# Mutating a helical minibinder against FliE

An exposed methionine stood out in the binding site on FliE, a bacterial flagellar hook-basal body complex protein. Both helices of an 83-residue minibinder met this flexible, nonpolar side chain. Every structure and outcome described here was computed, and none was measured in an experiment.

Target sequence: MSDLTVSQVSSIPLEKTEGRKTLRDPISDFKKALSESIDEVNRLEQEARQKAEGMVQGKVEIHEAMIAMEQANLSLRLLIQIRNKMIAAYEEIMRMQL

Starting binder: NKKKEEKEAIIRILKRIKKIIKAMKEIQRAVFKYIEKEEKHHHHHHHHHHHYHHDSKYLKRTDKEHDDALKIIDKLIEKIKKN

Backbone model:
């Protein structure tokens, strides 16, 4: 039973979110976006690994390996920031009724 | 069961991120070890050419960032397992 009939104006703490009529399951959407970010970081990490190996073999210049490593590190730092947002979402789920 | 499934899924994601961080630490170690080895072999012949390619400040900063991130992830995994 939908329980909005009791003094609903001030009883529902986050009425400010009424303007947000996003569709499905925001947790599922967030997990998908996070998975895509992880895949991108994996790709860049693997590219950095290939450049480092090529550098050791004399096939890749040192600065090329450094650039690939820096790109992977930048992507990883962005992923870590997204992880912080994921933690906040998880704590919200733990407080919500299912 | 849904709450338990979400908890396990988040822990798996955190462990994947941990694995990536550890891989980056390995890559960085290998790259800078190679640069150090090359600098020793070419120091008195190509001193000027290799001088600016070697930046230990970058390694020190990124290594700290990686360690800090690993600590935070470990604490979060423990917190999630306790709940």
């Amino acid at each position: 039973m939908s329980d909005l009939t009791v003094s609903q104006v001030s009883s529902i703490p986050l009425e400010k979110t009424e303007g947000r009529k996003t569709l499905r399951d925001p947790i599922s959407d967030f997990k998908k976006a996070l998975s895509e970010s992880i895949d991108e970081v994996n790709r860049l990490e693997q590219e950095a690994r290939q450049k480092a190996e090529g550098m050791v073999q004399g096939k890749v210049e040192i600065h090329e390996a450094m650039i690939a490593m820096e790109q992977a590190n930048l992507s990883l730092r962005l992923l870590i920031q997204i992880r912080n947002k994921m933690i906040a979402a998880y704590e919200e789920i733990m407080r919500m009724q299912l | 069961n849904k709450k338990k499934e979400e908890k396990e899924a988040i822990i798996r994601i955190l462990k994947r991120i941990k694995k990536i961080i550890k891989a980056m630490k390995e890559i960085q170690r290998a790259v800078f070890k190679y640069i150090e080895k090359e600098e020793k072999h070419h120091h008195h012949h190509h001193h000027h050419h290799h001088h600016y390619h070697h930046d230990s400040k970058y390694l020190k900063r990124t290594d700290k960032e990686h360690d800090d991130a690993l600590k935070i992830i470990d604490k979060l995994i423990e917190k999630i397992k306790k709940n």

The methionine, FliE Met69, lay on a long helical surface of mixed nonpolar and charged residues. Below, target residues are labelled as FliE's, and all others belong to the binder. Each trial mutated the baseline, meaning the best design so far, and was compared with it.

Trial 1. Glu26 went to Gln, Tyr58 to Ala, Glu65 to Arg and Ile72 to Arg. In helix 2, Tyr58 had touched FliE Met69, Glu70 and Asn73, and Glu65 had formed a salt bridge with FliE Arg77. The outcome was a large loss of predicted binding. Ala58 made no lasting contact, while Arg65 and Arg72 sat near FliE Arg77 and Arg83, respectively. Charge repulsion probably contributed, though no mutation was isolated.

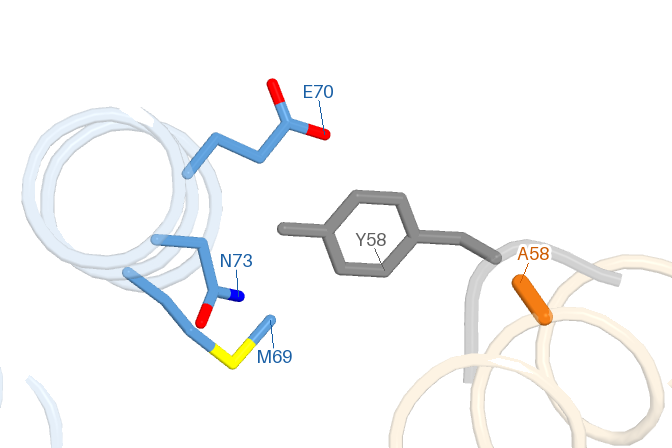
Tyr58 to Ala beside FliE Met69, Glu70 and Asn73, with the old side chain gray, the new one orange and target residues blue. Here and below, any dashes link polar atoms that lie close in one sampled model; the discussion ignores those that don't recur across predictions.

Trial 2. Arg16 became Glu, Ile17 became Tyr, His53 became Met and Asn83 became Glu. In helix 1, Arg16 had paired with FliE Asp39, and Ile17 had rested against FliE Ile38, Leu79 and Arg83. The changes hurt modelled binding. Glu16 lost the salt bridge, Tyr17 hydrogen-bonded to the backbone of FliE Leu34 and Ile38, and the two loop positions remained peripheral. The reversed charge or the bulky ring may have been responsible.

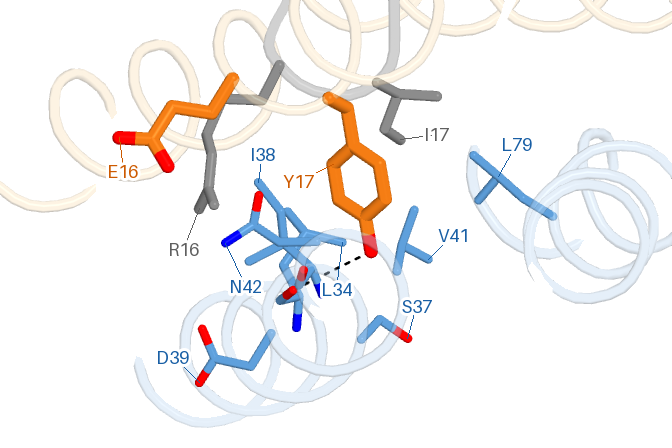
Ile17 to Tyr and Arg16 to Glu near FliE Leu34, Ile38, Asp39 and Leu79.

Trial 3. Ile20, which lay in helix 1 against FliE Val41 and Asn42, was mutated to Leu. Predicted binding improved, and this design became the baseline. Leu20 kept those neighbors and also reached FliE Ile38 and Glu45. Leucine matches isoleucine in size but branches farther from the backbone, which probably suited the shape of this patch.

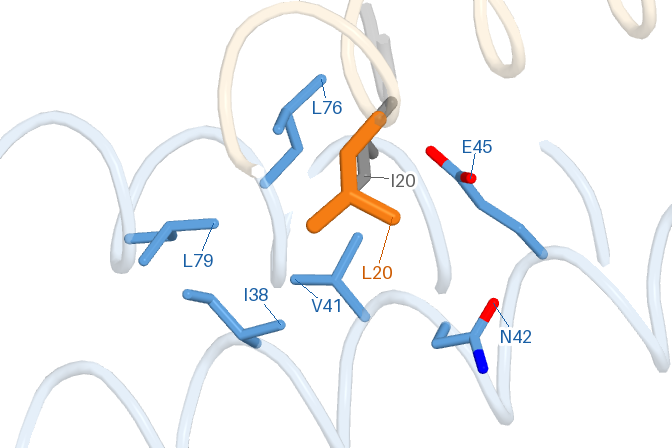
Ile20 to Leu among FliE Ile38, Val41, Asn42 and Glu45.

Trial 4. The mutations were Leu14 to Tyr, Arg16 to Ser, Ile17 to Leu and Ile73 to Arg. Leu14, Ile17 and Ile73 had surrounded FliE Arg83, while Arg16 had touched FliE Ile38. The combination seemed highly unfavorable to predicted binding. The binder could not be placed reliably on the target, so no new contacts were available to explain the loss.

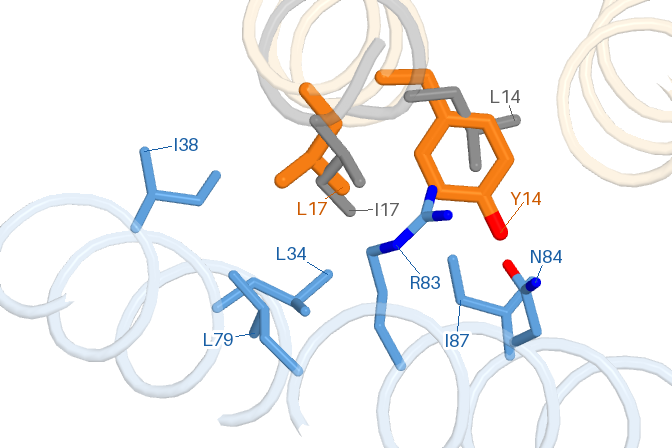
Ile17 to Leu and Leu14 to Tyr near FliE Ile38, Leu79 and Arg83.

Trial 5. Ile17 went to Ala, Gln28 to Glu, Phe32 to Tyr and Arg61 to Met. Ile17 had spanned FliE Ile38, Leu79 and Arg83, and Gln28 had hydrogen-bonded to FliE Asn73. The prediction read as a large loss in affinity. Ala17 reached only FliE Ile38 and Glu28 lost the hydrogen bond, although Tyr32 kept its neighbors and Met61 gained packing. A gap left by the small alanine was one plausible cause.

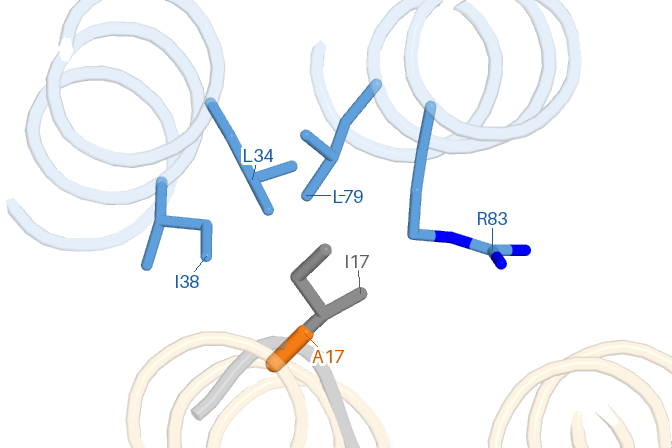
Ile17 to Ala facing FliE Leu34, Ile38, Leu79 and Arg83.

Trial 6. Met24 was mutated to Gln in helix 1, where it had contacted FliE Glu45, Met69, Ala72, Asn73 and Leu76. Computed affinity was maintained, and the baseline kept Met24. Gln24 retained much of the packing and hydrogen-bonded to the backbone of FliE Met69, while Gln28 lost its bond to FliE Asn73. The gains and losses may have cancelled.

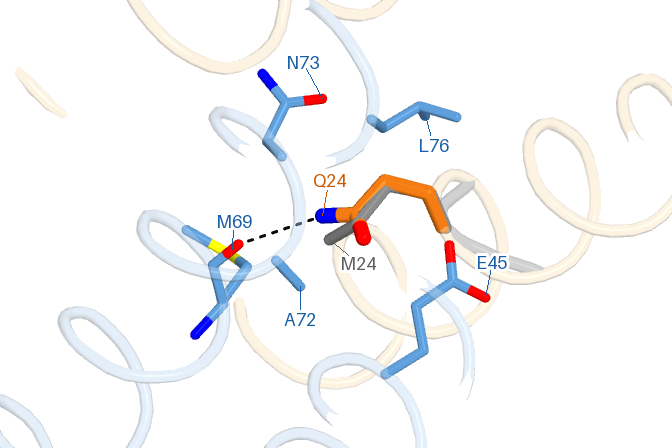
Met24 to Gln beside FliE Met69, Ala72, Asn73 and Leu76.

Trial 7. Ala23, a helix 1 residue that only grazed FliE Glu45 and Arg49, became Thr. The outcome was no real change in predicted binding, so the mutation was set aside. Thr23 settled against FliE Glu45, but a small contact at the rim probably buried too little surface to matter.

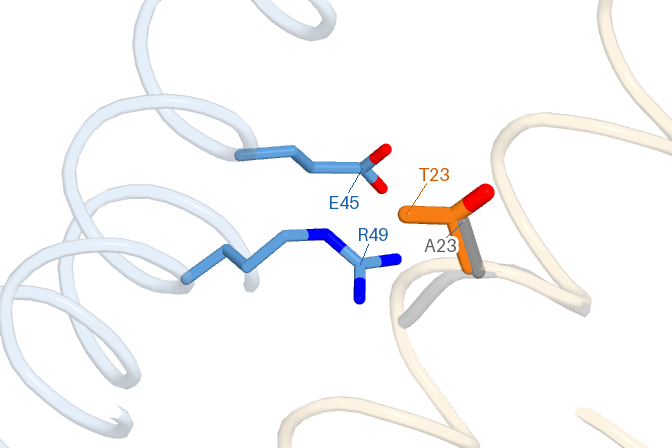
Ala23 to Thr near FliE Glu45 and Arg49.

Trial 8. Ile80, which met FliE Tyr90 from the end of helix 2, was mutated to Val. The change was neutral for modelled binding and was not kept. Val80 still met the same ring, suggesting that the extra carbon of isoleucine added little.

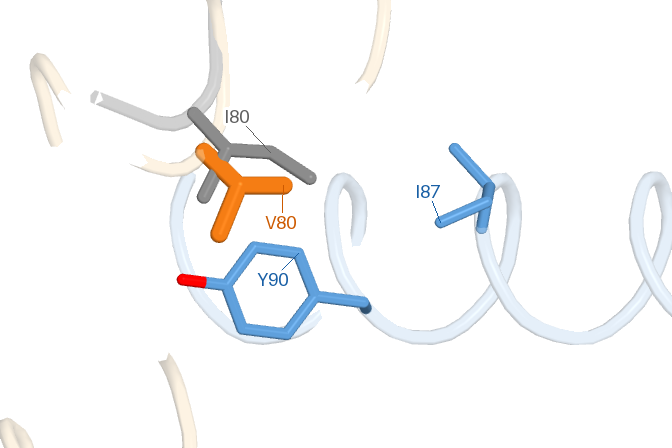
Ile80 to Val beside FliE Ile87 and Tyr90.

Trial 9. Ile27 went to Gln in helix 1, where it had nestled against FliE Glu45, Ala48 and Arg49. Predicted binding suffered greatly. Gln27 lost touch with FliE Glu45, and both Met24 and Tyr58 came away from FliE Met69. Charged residues have nonpolar stems, and isoleucine probably fitted against these better than a flexible, polar glutamine could.

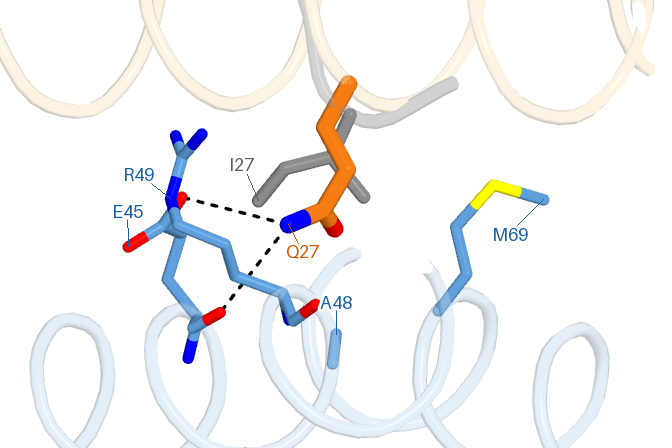
Ile27 to Gln among FliE Glu45, Ala48, Arg49 and Met69.

Trial 10. The mutations were Lys3 to Trp, Lys7 to Met, Leu20 to Lys and Ile27 to Lys. The original lysines had hardly reached the target, whereas Leu20 and Ile27 had covered the helical face from FliE Ile38 to Arg49. The set appeared strongly unfavorable to computed binding. No trustworthy arrangement of the complex emerged, so the likely cause, the cost of burying charges at positions 20 and 27, could not be checked against contacts.

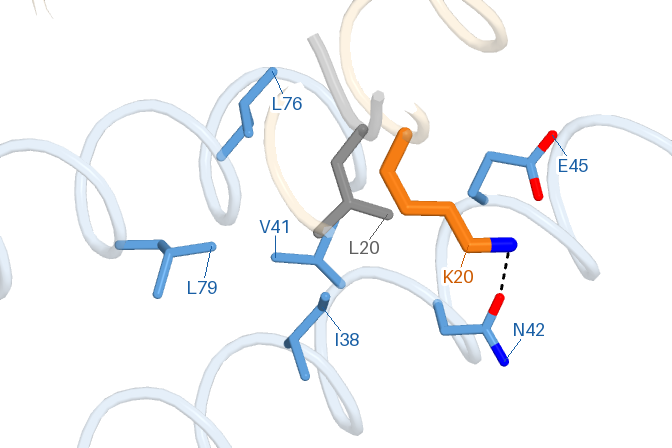
Leu20 to Lys near FliE Ile38, Val41, Asn42 and Glu45.

Trial 11. Ile21 went to Met, Gln28 to Leu, Phe32 to Ile and Ile73 to Leu. Their partners on FliE had included Leu76, Asn73, Met69 and Arg83, respectively. The prediction suggested no real difference in affinity, and the baseline stood. Met21 held its contact, but Leu28 lost the hydrogen bond and Ile32 and Leu73 largely disengaged. New contacts elsewhere, including a salt bridge from Glu26 to FliE Arg49, may have compensated.

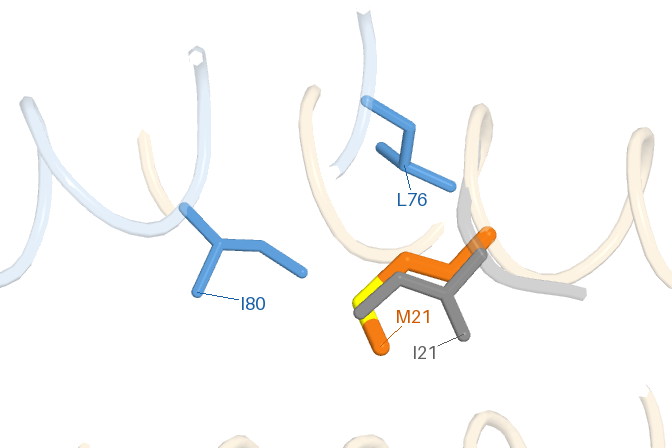
Ile21 to Met beside FliE Leu76 and Ile80.

Trial 12. Leu20, seated among FliE Ile38, Val41, Asn42 and Glu45, was mutated to Trp. Predicted affinity decreased sharply from the baseline. Trp20 reached FliE Leu79 but gave up FliE Asn42 and Glu45, and Ile17 parted from FliE Ile38. The double ring was probably too large for this space and disturbed the packing around it.

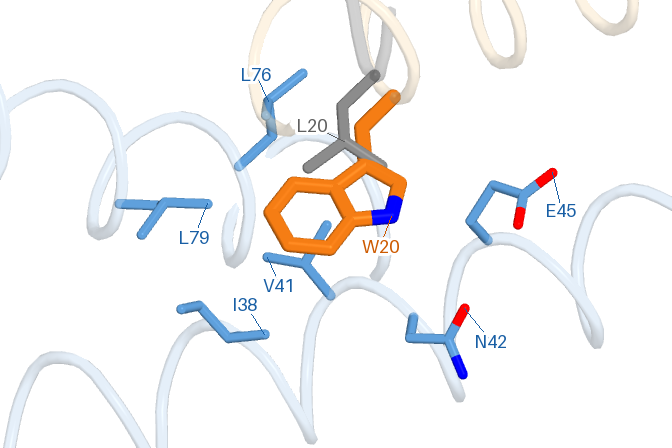
Leu20 to Trp among FliE Ile38, Val41, Asn42, Glu45 and Leu79.

Trial 13. Tyr34 became Phe late in helix 1. It had lain against FliE Met55, Val56 and Ile62 and hydrogen-bonded to that methionine's backbone. The outcome was essentially unchanged predicted binding, and Tyr34 stayed. Phe34 preserved the packing without the bond, implying that the hydroxyl contributed little.

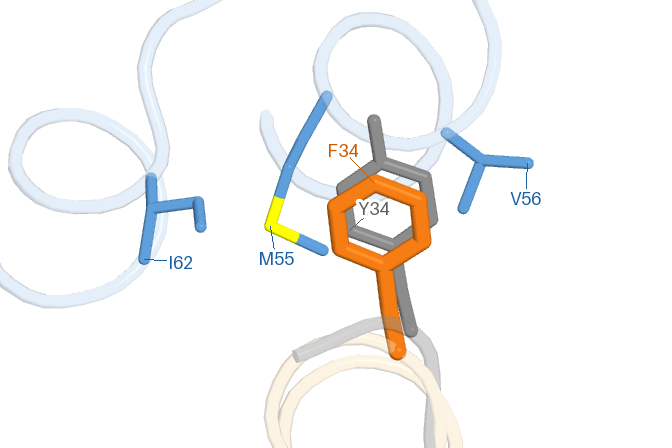
Tyr34 to Phe against FliE Met55, Val56 and Ile62.

Trial 14. Ala9 went to Arg, Ile27 to Ala, Tyr58 to Leu and Leu76 to Gly. Ile27 had touched FliE Glu45, Ala48 and Arg49, Tyr58 had bonded to FliE Asn73, and Leu76 had met FliE Ile87. The changes badly hurt modelled binding. Ala27 touched only FliE Met69, Leu58 lacked the hydrogen bond, Gly76 lost contact and Arg9 approached the positive FliE Lys31. Lost packing, repulsion and glycine's tendency to loosen helices could all have contributed.

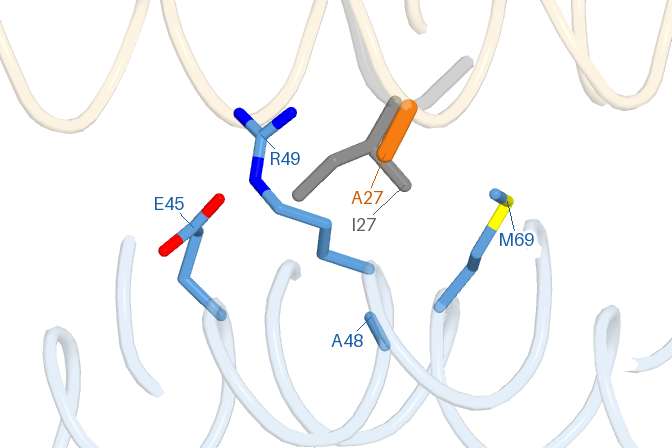
Ile27 to Ala facing FliE Glu45, Ala48, Arg49 and Met69.

Trial 15. The mutations were Arg12 to Lys, Arg16 to Lys, Met24 to Gln and Ala69 to Asn. Arg12 had lacked a steady partner, Arg16 had touched FliE Ile38, Met24 had occupied the patch around FliE Ala72, and Ala69 in helix 2 had met FliE Ile80. Predicted binding improved, and all four entered the baseline. Asn69 kept its packing and added a hydrogen bond to FliE Arg83, Gln24 bonded to the backbone of FliE Met69, and Glu26 paired with FliE Arg49. Since Gln24 alone had been neutral and the lysines gained no partners, Asn69 was a plausible contributor, but it was never tested alone.

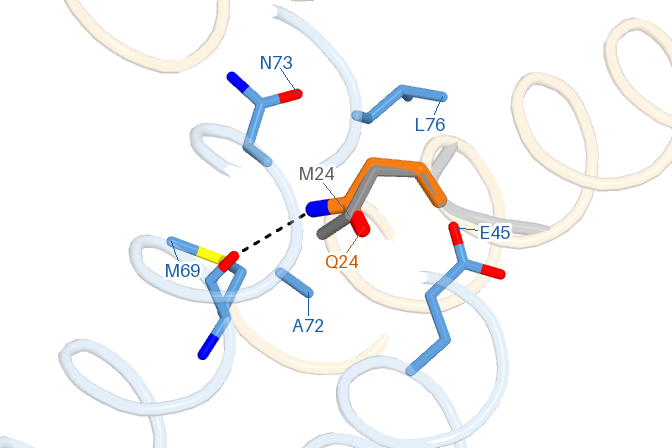
Met24 to Gln among FliE Glu45, Met69, Ala72, Asn73 and Leu76.

Trial 16. Leu14 went to Ala, Ile27 to Leu, Arg61 to Met and Glu65 to Asp. Leu14 had leaned on FliE Arg83 and Ile87, Ile27 had bridged FliE Glu45 and Met69, and Glu65 had paired with FliE Arg77. The combination seemed very unfavorable to predicted binding. Ala14, Leu27 and Asp65 lost those contacts, although Met61 gained packing against FliE Asn73 and Arg77. Shorter reach at positions 14 and 65 and altered branching at 27 were all possible causes.

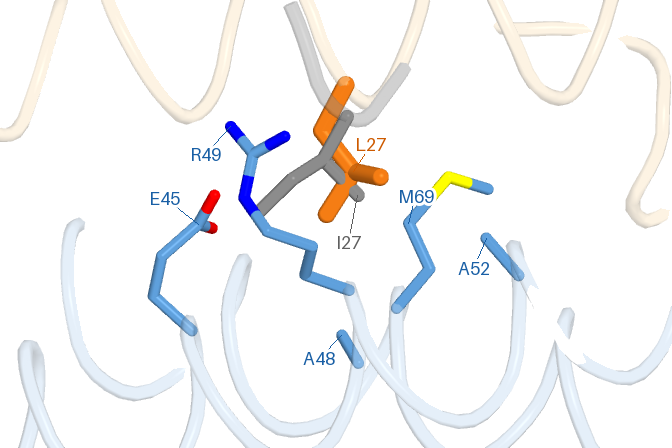
Ile27 to Leu near FliE Glu45, Ala48, Arg49 and Met69.

Trial 17. Ile17 went to Val, Phe32 to Tyr, Tyr34 to Phe and Arg61 to Gly. Ile17 had contacted FliE Ile38, Leu79 and Arg83, and Arg61 had sat near FliE Arg77. The prediction pointed to a loss in affinity. Both rings kept their partners, but Val17 retained only FliE Leu79, Gly61 had no stable contact, and Asn69 lost its bond to FliE Arg83. Thinner packing at position 17 or a more flexible helix 2 may have been the reason.

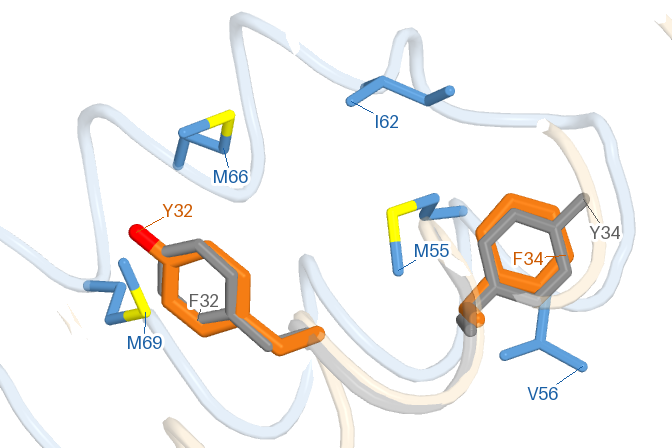
Tyr34 to Phe and Phe32 to Tyr beside FliE Met55, Val56, Ile62 and Met69.

Trial 18. Ile80, still resting on FliE Tyr90, was mutated to Val in the newer baseline. Computed affinity was maintained, and Ile80 stayed. Val80 held the same contact, again suggesting that either branched side chain sufficed, and added packing by Ile21 and Leu76 brought no evident benefit.

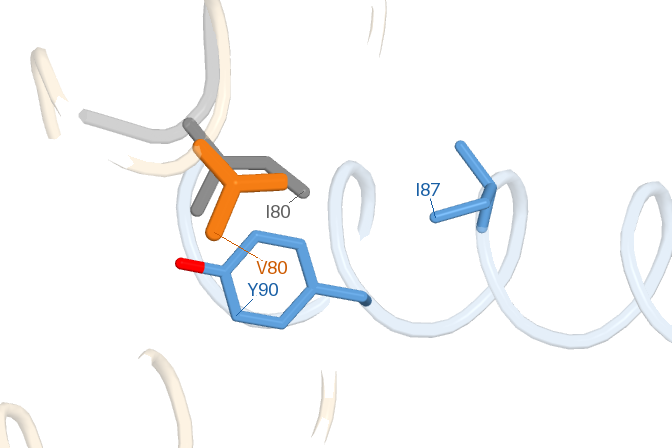
Ile80 to Val near FliE Ile87 and Tyr90.

The best design came from trial 15 and was predicted to bind far better than the start. It carried Arg12 to Lys, Arg16 to Lys, Ile20 to Leu, Met24 to Gln and Ala69 to Asn.

Final binder: NKKKEEKEAIIKILKKIKKLIKAQKEIQRAVFKYIEKEEKHHHHHHHHHHHYHHDSKYLKRTDKEHDDNLKIIDKLIEKIKKN

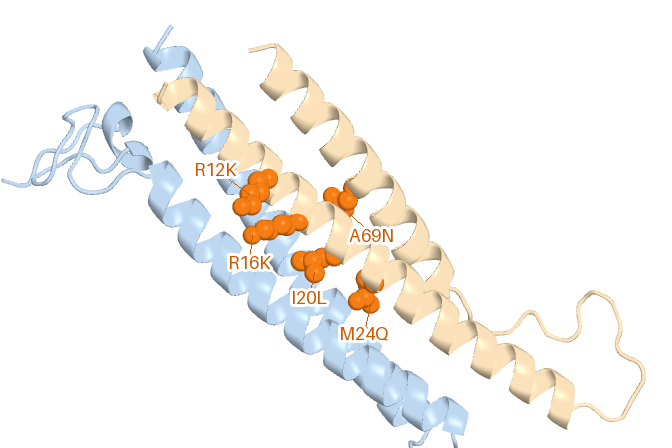
The final complex, with FliE pale blue, the binder pale orange and side chains that differ from the start as orange spheres.

The predictions favored a closely fitted nonpolar stripe along helix 1. Single mutations gave the clearest evidence: Leu was preferred to Ile or Trp at position 20, against FliE Ile38 and Val41, and Ile was preferred to Gln at position 27, against FliE Glu45, Ala48 and Arg49. Every design that replaced Ile27 or Ile17 fared worse, although position 17 was never changed alone. There was more freedom elsewhere, with Met or Gln accepted at 24, Tyr or Phe at 34, and Ile or Val at 80.

On helix 2, the favored design offered Glu65 to FliE Arg77 and Asn69 to FliE Arg83, though support for both came only from combined mutations. The predictions argued against a very large ring at 20 or a polar side chain at 27 and, less directly, against buried lysines, smaller side chains at 14 and 17, glycine within helix 2, and added positive charge beside FliE's arginines.